# Improving a predicted antibody interface, step by step

The target was a single-stranded DNA-binding protein from Erysipelotrichaceae.

Target sequence: MINYMMLEGRLINDPQPIKLEKNLKLQFQLEFNYFGNKTGVINCSVWNEKAKELTYLEKGMKIVAAGSLVPLEWDNKKTGLKSHGHEFRITDARKID

Starting antibody, heavy chain (HC) then light chain (LC), each numbered sequentially from its first residue: VH: QVQLVQSGAEVKKPGSSVKVSCKASGGSLDDFAISWVRQAPGQGLEWMGWIWPYFDFANYAQKFQGRVIITADESSNTAYMELNSLKSEDTAVYYCAKVAEGEVSEEYAILLFLLDIWGQGTMVTVSS VL: DIVLTQTPLSLPVSLGDQASISCRSSQSLLGSNGDNFLHWYLQKPGQSPKLLIYKASNRASGVPDRFSGSGSGTDFTLKISRVEAEDLGVYFCSQAMNIRSITFGAGTKLELK

Computed backbone of the complex, before any changes:
Amino acid sequence: MINYMMLEGRLINDPQPIKLEKNLKLQFQLEFNYFGNKTGVINCSVWNEKAKELTYLEKGMKIVAAGSLVPLEWDNKKTGLKSHGHEFRITDARKID
Amino acid sequence: QVQLVQSGAEVKKPGSSVKVSCKASGGSLDDFAISWVRQAPGQGLEWMGWIWPYFDFANYAQKFQGRVIITADESSNTAYMELNSLKSEDTAVYYCAKVAEGEVSEEYAILLFLLDIWGQGTMVTVSS
Amino acid sequence: DIVLTQTPLSLPVSLGDQASISCRSSQSLLGSNGDNFLHWYLQKPGQSPKLLIYKASNRASGVPDRFSGSGSGTDFTLKISRVEAEDLGVYFCSQAMNIRSITFGAGTKLELK
């Protein structure tokens, strides 16, 4: 079963390092284009050794990234119900100049 | 409560190196990051870098990149800051400080880069 | 780099006065989660800095309620409702929006007239 995604996008915020038990997570958001001139935003994560490698990233940089989709759930305080989304778990990325 | 105790004052010549220690007690370096900040006489505070010892993960201010090495030894519960190629403008008090962790009960756990516990400071004097 | 500008640089007071210290940032310190990543430290004479206020308005443990922080985005204020002798020293604001560029304001010295 295939779970693979590749996006070219621009960081809209600086990466935030997060400690999750025994794991280091680097979290940021990418803005990407669809339908030519429309844009979307996706939550991204990078883990552990790859997170250390990508700490040079900062807001405004363009990258091409490859990885997989990971489902997210959280409690929606407005509705009291579970909310659902996705996170792009990046395993490879390169800065575009 | 975590406490940080630093090594004693040092007098150094230009071109040499200094290594300041920061020993933690009341908590383990496995559990938090350490930041290093200096203050030249009569001046403000200047951030140098930080280390997350559990991950062996360090970041340095651009001004100090290539001159500063921040390390930790979990077995002795001690962090270190080494500054190379010393110049007279490096004369300062050097502080280590504990980086506070974000609230775990929030929907997002974020490492906050605020400094909640500080060492007593180490005066480093660089003179001919 | 994000520049923090503190005013005034020196604030002479009498005990019991209200004091107000400003910190202006060259860029917004408002994070995506709604928190402002602006912190205040107090360095008393001959001592290390100590955390006073975090995330603009939250008092650190053991900080008296005469200290209050306010502001959002680029403009932040620290107020002391009634200055006591133990409040004298240098107040620094600090930001940490970028993990590679953590900066401090130049400091505001709160001192007796």
């Amino acid at each position: 079963m295939i779970n693979y995604m590749m996006l070219e996008g621009r960081l809209i915020n600086d990466p935030q390092p997060i400690k999750l038990e025994k794991n280091l997570k680097l979290q940021f958001q990418l803005e990407f284009n669809y339908f030519g001139n429309k844009t979307g935003v996706i939550n991204c994560s990078v883990w552990n050794e790859k997170a250390k490698e990508l700490t040079y990233l900062e807001k405004g940089m363009k990258i091409v990234a490859a990885g997989s989709l990971v489902p997210l759930e959280w409690d929606n305080k407005k509705t009291g119900l579970k909310s659902h989304g996705h996170e792009f778990r990046i395993t490879d990325a390169r800065k575009i100049d | 409560q975590v406490q940080l105790v630093q090594s004693g004052a040092e007098v150094k010549k230009p071109g040499s190196s200094v290594k300041v220690s920061c020993k933690a007690s009341g908590g383990s370096l496995d559990d938090f990051a350490i930041s290093w900040v200096r203050q030249a006489p009569g001046q403000g505070l200047e951030w140098m870098g930080w280390i997350w010892p559990y991950f062996d993960f360090a970041n340095y201010a651009q001004k100090f990149q290539g001159r500063v090495i921040i390390t930790a030894d979990e077995s002795s519960n001690t962090a270190y800051m080494e500054l190379n190629s010393l110049k007279s403008e490096d004369t300062a008090v050097y502080y280590c400080a504990k980086v506070a962790e974000g609230e775990v009960s929030e929907e997002y756990a974020i490492l906050l880069f605020l400094l909640d516990i500080w060492g007593q400071g180490t005066m480093v004097t660089v003179s001919s | 780099d994000i520049v923090l500008t503190q005013t005034p640089l020196s604030l002479p007071v009498s005990l019991g006065d209200q004091a107000s210290i400003s910190c202006r940032s060259s860029q917004s310190l408002l994070g995506s989660n709604g928190d402002n990543f602006l912190h205040w430290y107090l360095q008393k004479p001959g001592q290390s800095p100590k955390l006073l206020i975090y995330k603009a308005s939250n008092r650190a443990s053991g900080v008296p309620d005469r200290f209050s922080g306010s502001g959002s985005g680029t403009d932040f204020t620290l107020k002391i409702s009634r200055v006591e002798a133990e409040d004298l020293g240098v107040y620094f604001c600090s930001q940490a929006m970028n993990i590679r560029s953590i900066t401090f304001g130049a400091g505001t010295k709160l001192e007796l007239k």

Both the structures and the verdicts on binding below came from computation on modelled interfaces, not from laboratory measurement.

Step 1. The first replacements were HC L111P in CDR-H3 and LC I99L in CDR-L3. Together they were disfavored by the calculation, so the starting design remained the incumbent. Neither version could be placed reliably on the target, so no contacts explain the result. Proline is more rigid than leucine and may have disturbed the loop, whereas I99L merely exchanged one greasy side chain for another of equal size.

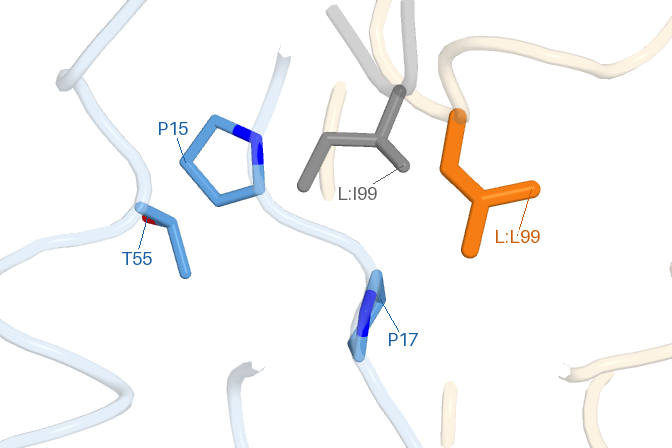
Close-up of LC I99L with target residues P15, P17 and T55; the old side chain is gray, the new one orange and the target blue. Each close-up shows one of several predicted models, with close polar atoms joined by dashes; a bond that most other predictions lack is treated as absent in the text.

Step 2. Four replacements were made: HC W52F and Y54R in CDR-H2, HC A100G in CDR-H3 and LC R100G in CDR-L3. The set was a poorer predicted binder than the incumbent and was dropped. The placement on the target was again uncertain before and after, so the loss cannot be assigned to any one of them. In general terms, W52F gave up aromatic surface and R100G gave up a positive charge.

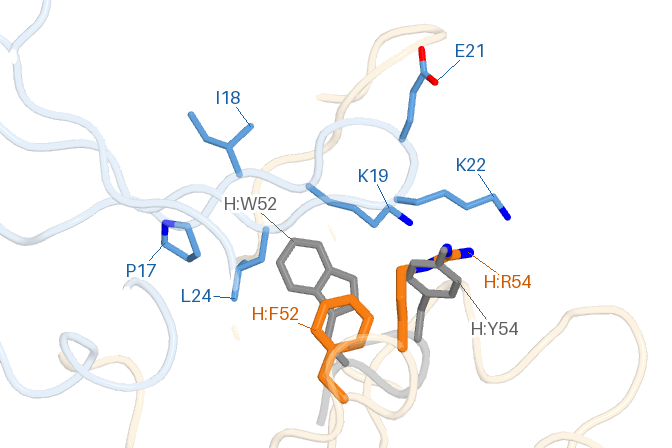
Close-up of HC W52F and HC Y54R with target residues P17, I18, K19, E21, K22 and L24.

Step 3. A single replacement, HC D30S, exchanged an acid for a small polar residue in CDR-H1. It was expected to bind about as well as the incumbent, which was kept. With no trustworthy placement of either version, there was no contact to compare. The simplest reading is that the charge at position 30 mattered little in this context.

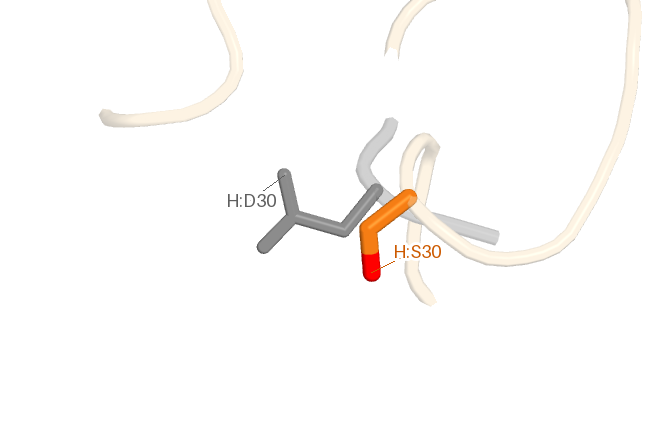
Close-up of HC D30S, with no target residue close enough to be drawn.

Step 4. HC W52Y, HC E101W, HC Y108E and LC M97S were introduced together. The calculation rated the result level with the incumbent, so none was carried forward. The variant did settle into a readable pose: HC W101 lay against target K19, while HC E108 packed on I18 and L20 and formed a salt bridge with K25. HC Y52 and LC S97 made only glancing contact. These contacts look useful, and they do not explain why the set failed to pull ahead.

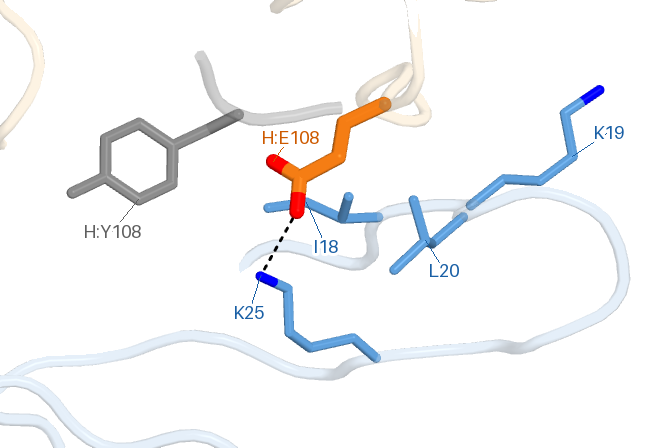
Close-up of HC Y108E, the old binder laid onto the new pose, with target residues I18, K19, L20 and K25.

Step 5. LC G31Y put a large aromatic side chain into CDR-L1. This lone replacement was predicted to strengthen binding, and it became part of the new incumbent. Glycine had offered no side chain, and its design had no reliable pose. Y31 packed on target N13 and Q16 and hydrogen-bonded to N13. The gain probably reflects the ring's added surface together with a polar group that suits these polar neighbors.

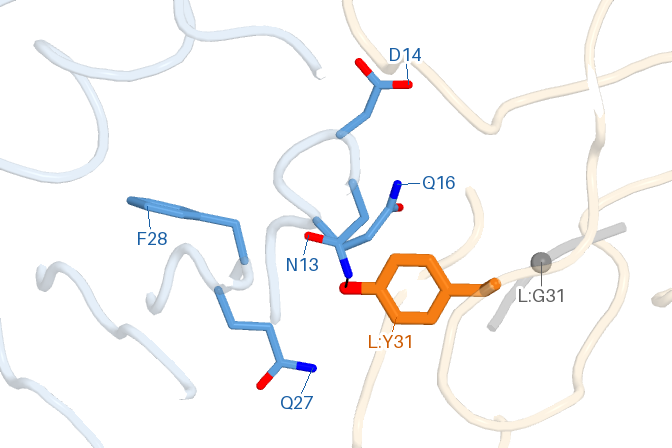
Close-up of LC G31Y with target residues N13, D14, Q16, Q27 and F28.

Step 6. Two CDR-H3 replacements followed, HC E107R and HC I110R. The pair was favored by the calculation and was carried forward. Before, E107 had only grazed target W74, and I110 had touched P17, I18 and Q27 lightly. Afterwards R107 packed on E21 and paired with it in a salt bridge, and R110 packed on I18. HC Y54 also gained packing on K19, although LC F37 lost its packing on Q16. Opposite charges at R107 and E21 offer a likely reason, but the two replacements were not separated.

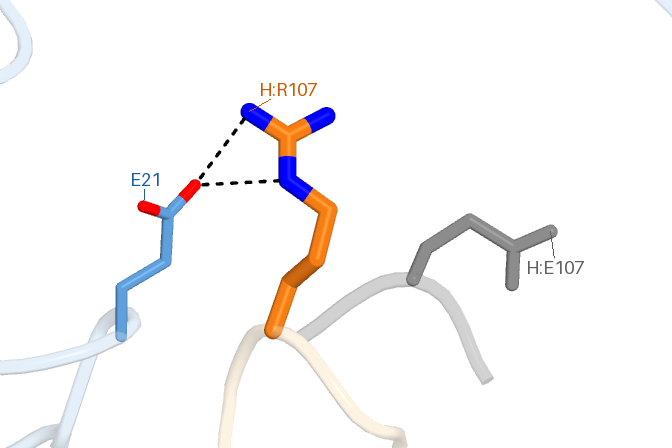
Close-up of HC E107R, the old binder laid onto the new pose, with target residue E21.

Step 7. HC Y108G and HC A109I changed neighboring positions in CDR-H3. A stronger binder was expected, and both replacements were kept. Y108 had packed on target L20, while G108 only skimmed I18, K19 and L20. I109 kept the backbone hydrogen bond to K19 that A109 had made. HC L111 gained a backbone bond with P17, yet HC R107 lost its contacts with E21. On balance, the listed contacts do not account for the improvement.

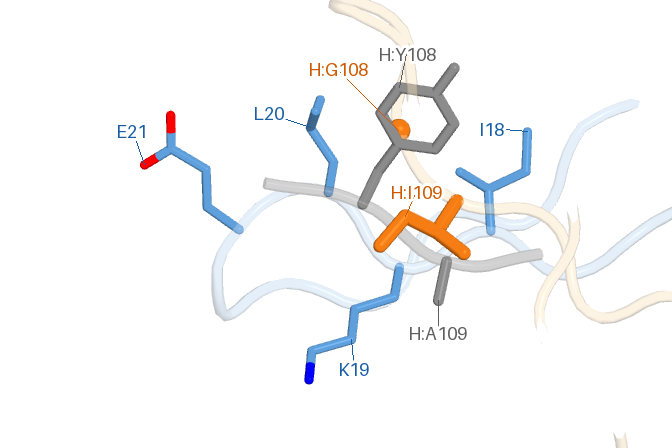
Close-up of HC Y108G and HC A109I with target residues I18, K19, L20 and E21.

Step 8. The replacements were HC D30G in CDR-H1, HC F55Y in CDR-H2, HC G108R in CDR-H3 and LC N98D in CDR-L3. The calculation disfavored this set by a large margin, and the incumbent stood. Its F55 had packed across target K19, K22, N23 and L24, and its N98 had hydrogen-bonded to E58; the variant had no dependable pose. One plausible cause is like charges brought together, with D98 near E58 and R108 near K19.

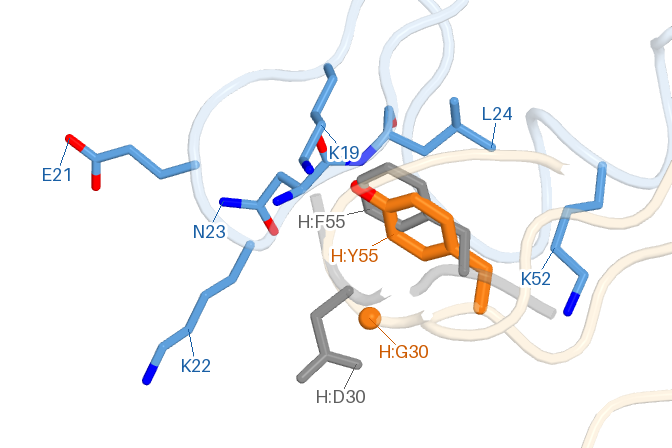
Close-up of HC F55Y and HC D30G with target residues K19, E21, K22, N23, L24 and K52.

Step 9. HC Y54R and HC F57H in CDR-H2 were combined with LC F37G in CDR-L1 and LC I99S in CDR-L3. This was a far poorer predicted binder, and nothing was carried forward. In the incumbent, Y54 packed on target K22, F57 on L24, K52 and T55, F37 on Q16, and I99 on P17 and T55. The variant again lacked a dependable pose. Trading so much greasy surface for polar or missing side chains probably contributed, though no single replacement can be blamed.

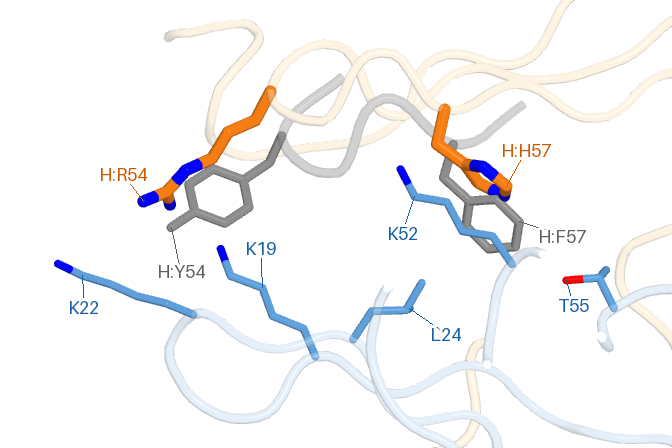
Close-up of HC F57H and HC Y54R, the variant laid onto the earlier design's pose, with target residues K19, K22, L24, K52 and T55.

Step 10. HC W52F and LC Y31A each trimmed an aromatic side chain. The pair was predicted to weaken binding, so the incumbent was retained. W52 had packed on target K19 and L24, but F52 reached only K19. Y31 had packed on N13 and Q16, and A31 held no lasting contact. HC E101 gained a salt bridge with K19, which evidently did not compensate. Lost aromatic surface is the likely reason, with the two shares unresolved.

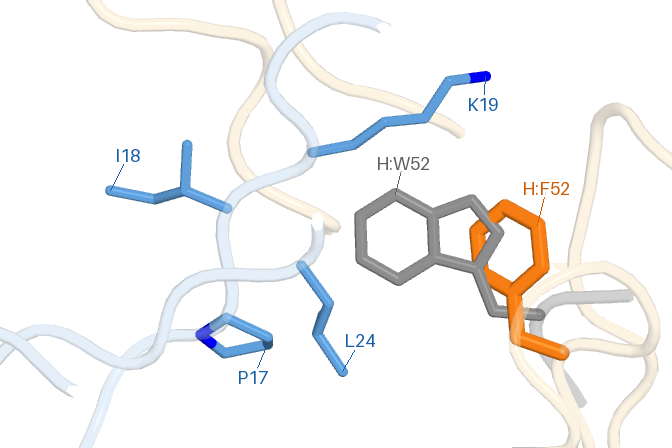
Close-up of HC W52F with target residues P17, I18, K19 and L24.

Step 11. LC S32T, a single replacement in CDR-L1, added one methyl group while keeping the hydroxyl. It was a better predicted binder and entered the incumbent. S32 had merely brushed target N13 and Q29; T32 hydrogen-bonded to both and packed on N13. LC R100 lost a salt bridge with E58 in the same model. The slightly larger side chain probably filled its site better.

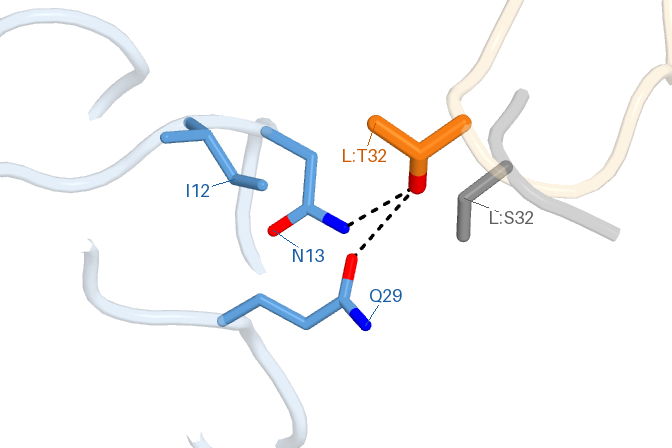
Close-up of LC S32T with target residues I12, N13 and Q29.

Step 12. HC D30N and LC Y31G were tried together. Weaker binding was predicted, and the incumbent was unchanged. At HC 30, the acid and its amide counterpart touched target K19 equally lightly. At LC 31, the loss was substantial: Y31 had packed on N13 and Q16 and hydrogen-bonded to N13 and to the backbone of D14, all of which glycine gave up. The missing side chain is the likelier cause, even though LC R100 regained its salt bridge with E58.

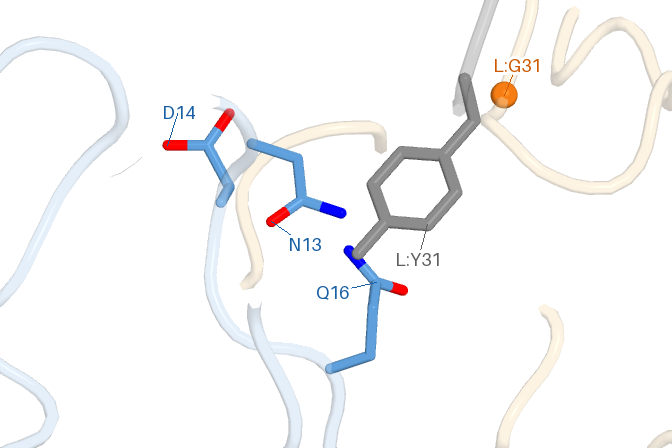
Close-up of LC Y31G with target residues N13, D14 and Q16.

Step 13. HC Y54E in CDR-H2 was joined by HC E103K, G108E and F113L in CDR-H3. The calculation favored the group, and all four were carried forward. E54 kept the packing on target K19 and added a salt bridge with it. E108 packed on I18 and L20 and bridged to K25, where G108 had only brushed the surface. K103 made no lasting contact, and L113 lost F113's packing on P17. Two new acids facing lysines are a likely source of the gain, but their effects were not isolated.

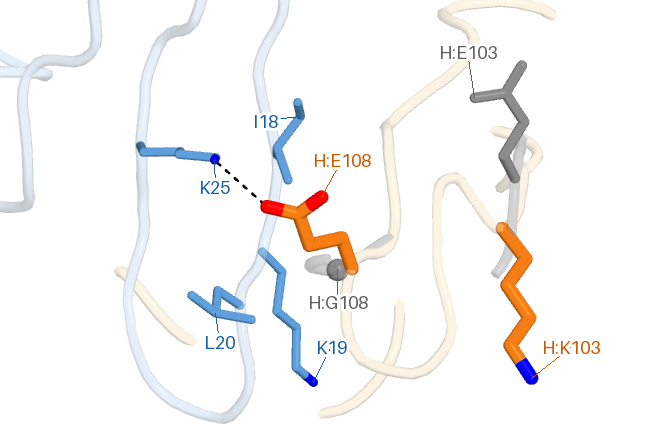
Close-up of HC G108E and HC E103K with target residues I18, K19, L20 and K25.

Step 14. The replacements were HC L29I and D30N in CDR-H1, HC L115F in CDR-H3 and LC F37S in CDR-L1. The combination was expected to be a stronger binder and became the incumbent. None of the new side chains held the target, and F37 had only grazed Q16. Elsewhere, HC F57 gained packing on L26 and HC N59 a hydrogen bond to T55, while LC I99 lost its packing on T55. Any benefit was therefore indirect, and the contacts do not show which replacement supplied it.

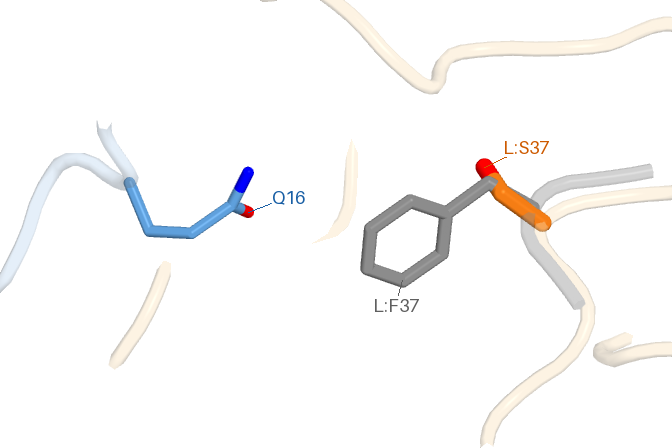
Close-up of LC F37S with target residue Q16.

Step 15. HC D56R in CDR-H2 was paired with LC Y31D. It proved a poorer predicted binder, and the incumbent stayed. D56 had used its backbone to hydrogen-bond to target K52, whereas R56 only grazed that lysine. D31 lost the tyrosine's packing on N13 and Q16 and its hydrogen bonds to N13 and the D14 backbone. The lost aromatic surface probably hurt, but the contribution of D56R remains open.

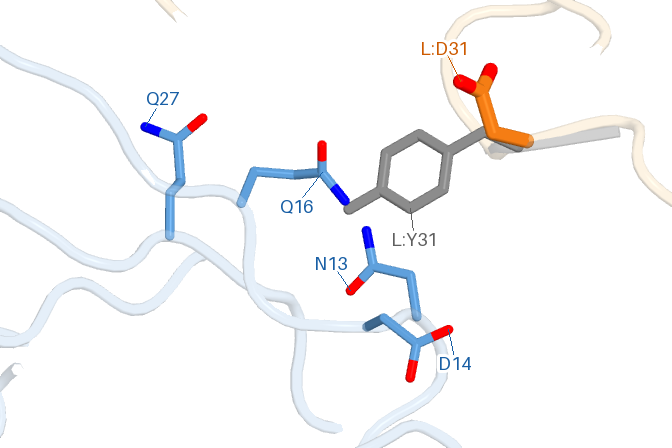
Close-up of LC Y31D with target residues N13, D14, Q16 and Q27.

Step 16. HC W52F, E54K and F57I altered CDR-H2, and LC R100A altered CDR-L3. Together they were disfavored by the calculation and were discarded. F52 kept packing on target K19 but lost P17, I18 and L24. K54 gave up the salt bridge with K19 for a hydrogen bond to the backbone of E21. I57 lost L26 and T55, and A100 lost T55 and Y56. Smaller side chains and a lysine facing a lysine plausibly explain the decline as a group.

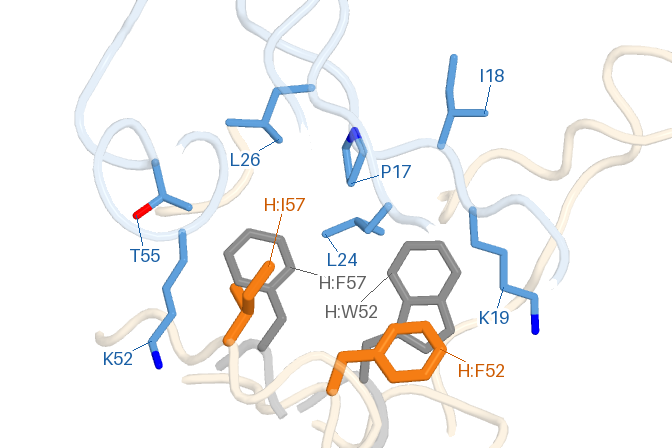
Close-up of HC F57I and HC W52F with target residues P17, I18, K19, L24, L26, K52 and T55.

Step 17. HC W52F and F55Y were combined with HC E108N and L111V. A much weaker binder was expected, so the incumbent held. Y55 kept F55's packing and added a hydrogen bond to the backbone of target E21, and V111 kept its backbone bond with P17. N108, however, lost L20 and the salt bridge with K25, while F52 lost P17 and I18. Losing the charge at 108 is a reasonable partial explanation, but the size of the drop is not fully explained.

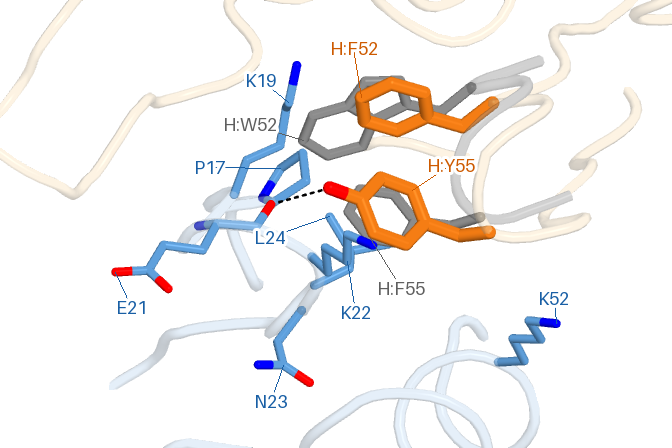
Close-up of HC F55Y and HC W52F with target residues P17, K19, E21, K22, N23, L24 and K52.

Step 18. LC M97F was made alone in CDR-L3. It was predicted to weaken binding severely and was rejected. Both M97 and F97 only brushed target D14 and Q16, so the direct contact hardly changed. Nearby, though, LC Y31 lost its hydrogen bond to and packing on N13, and HC R110 lost its packing on Q16. The bulkier ring may have crowded these neighbors.

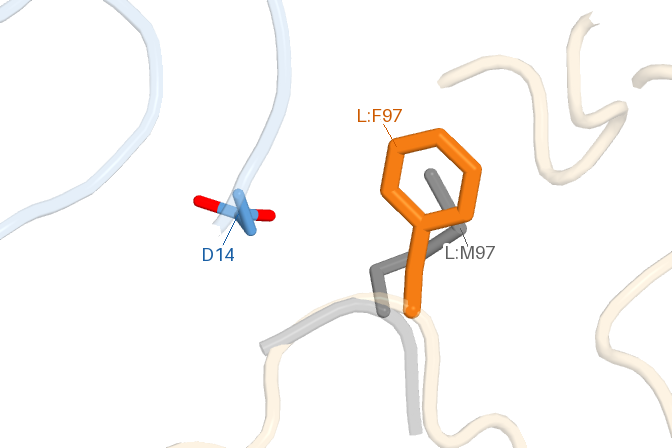
Close-up of LC M97F with target residue D14.

The overall best was the incumbent from step 14, predicted to be far better than the starting design.

Final antibody, HC then LC: VH: QVQLVQSGAEVKKPGSSVKVSCKASGGSINDFAISWVRQAPGQGLEWMGWIWPEFDFANYAQKFQGRVIITADESSNTAYMELNSLKSEDTAVYYCAKVAEGKVSEREIRLLLLFDIWGQGTMVTVSS VL: DIVLTQTPLSLPVSLGDQASISCRSSQSLLYTNGDNSLHWYLQKPGQSPKLLIYKASNRASGVPDRFSGSGSGTDFTLKISRVEAEDLGVYFCSQAMNIRSITFGAGTKLELK

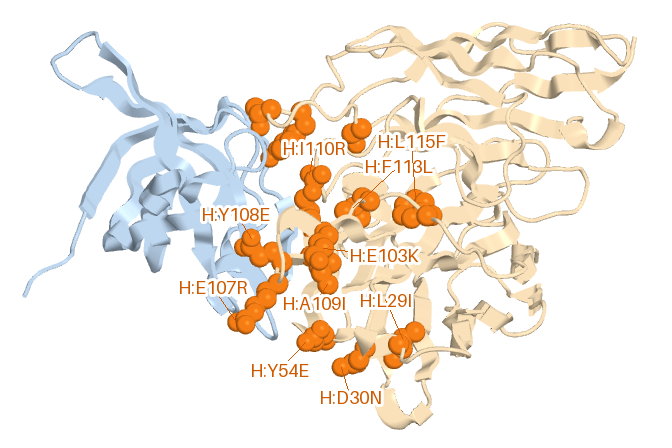
The whole final complex, with the target pale blue, the binder pale orange and the side chains that differ from the start shown as orange spheres.

What this target appears to want is a binder that combines aromatic surface with well-placed charge. The clearest evidence is at LC 31, where tyrosine helped on its own and alanine, glycine and aspartate all appeared in weaker pairs. Threonine at LC 32 was also favored alone. In CDR-H2, the predictions favor broad aromatic residues at HC 52, 55 and 57 over target K19, L24 and K52, and an acid at HC 54 facing K19. W52F never appeared in an improved design, though it was never tested alone, and F55Y remains unresolved because it kept its contacts.

In CDR-H3, the predictions favor arginine at HC 107 for E21 and glutamate at HC 108 for I18, L20 and K25, while the backbone at HC 109 and 111 meets K19 and P17. These benefits came from grouped replacements and are less certain. The main things to avoid are bulk at LC 97, positive side chains facing the target's lysines, and acids near its E58 or D14. Only the first of these was isolated.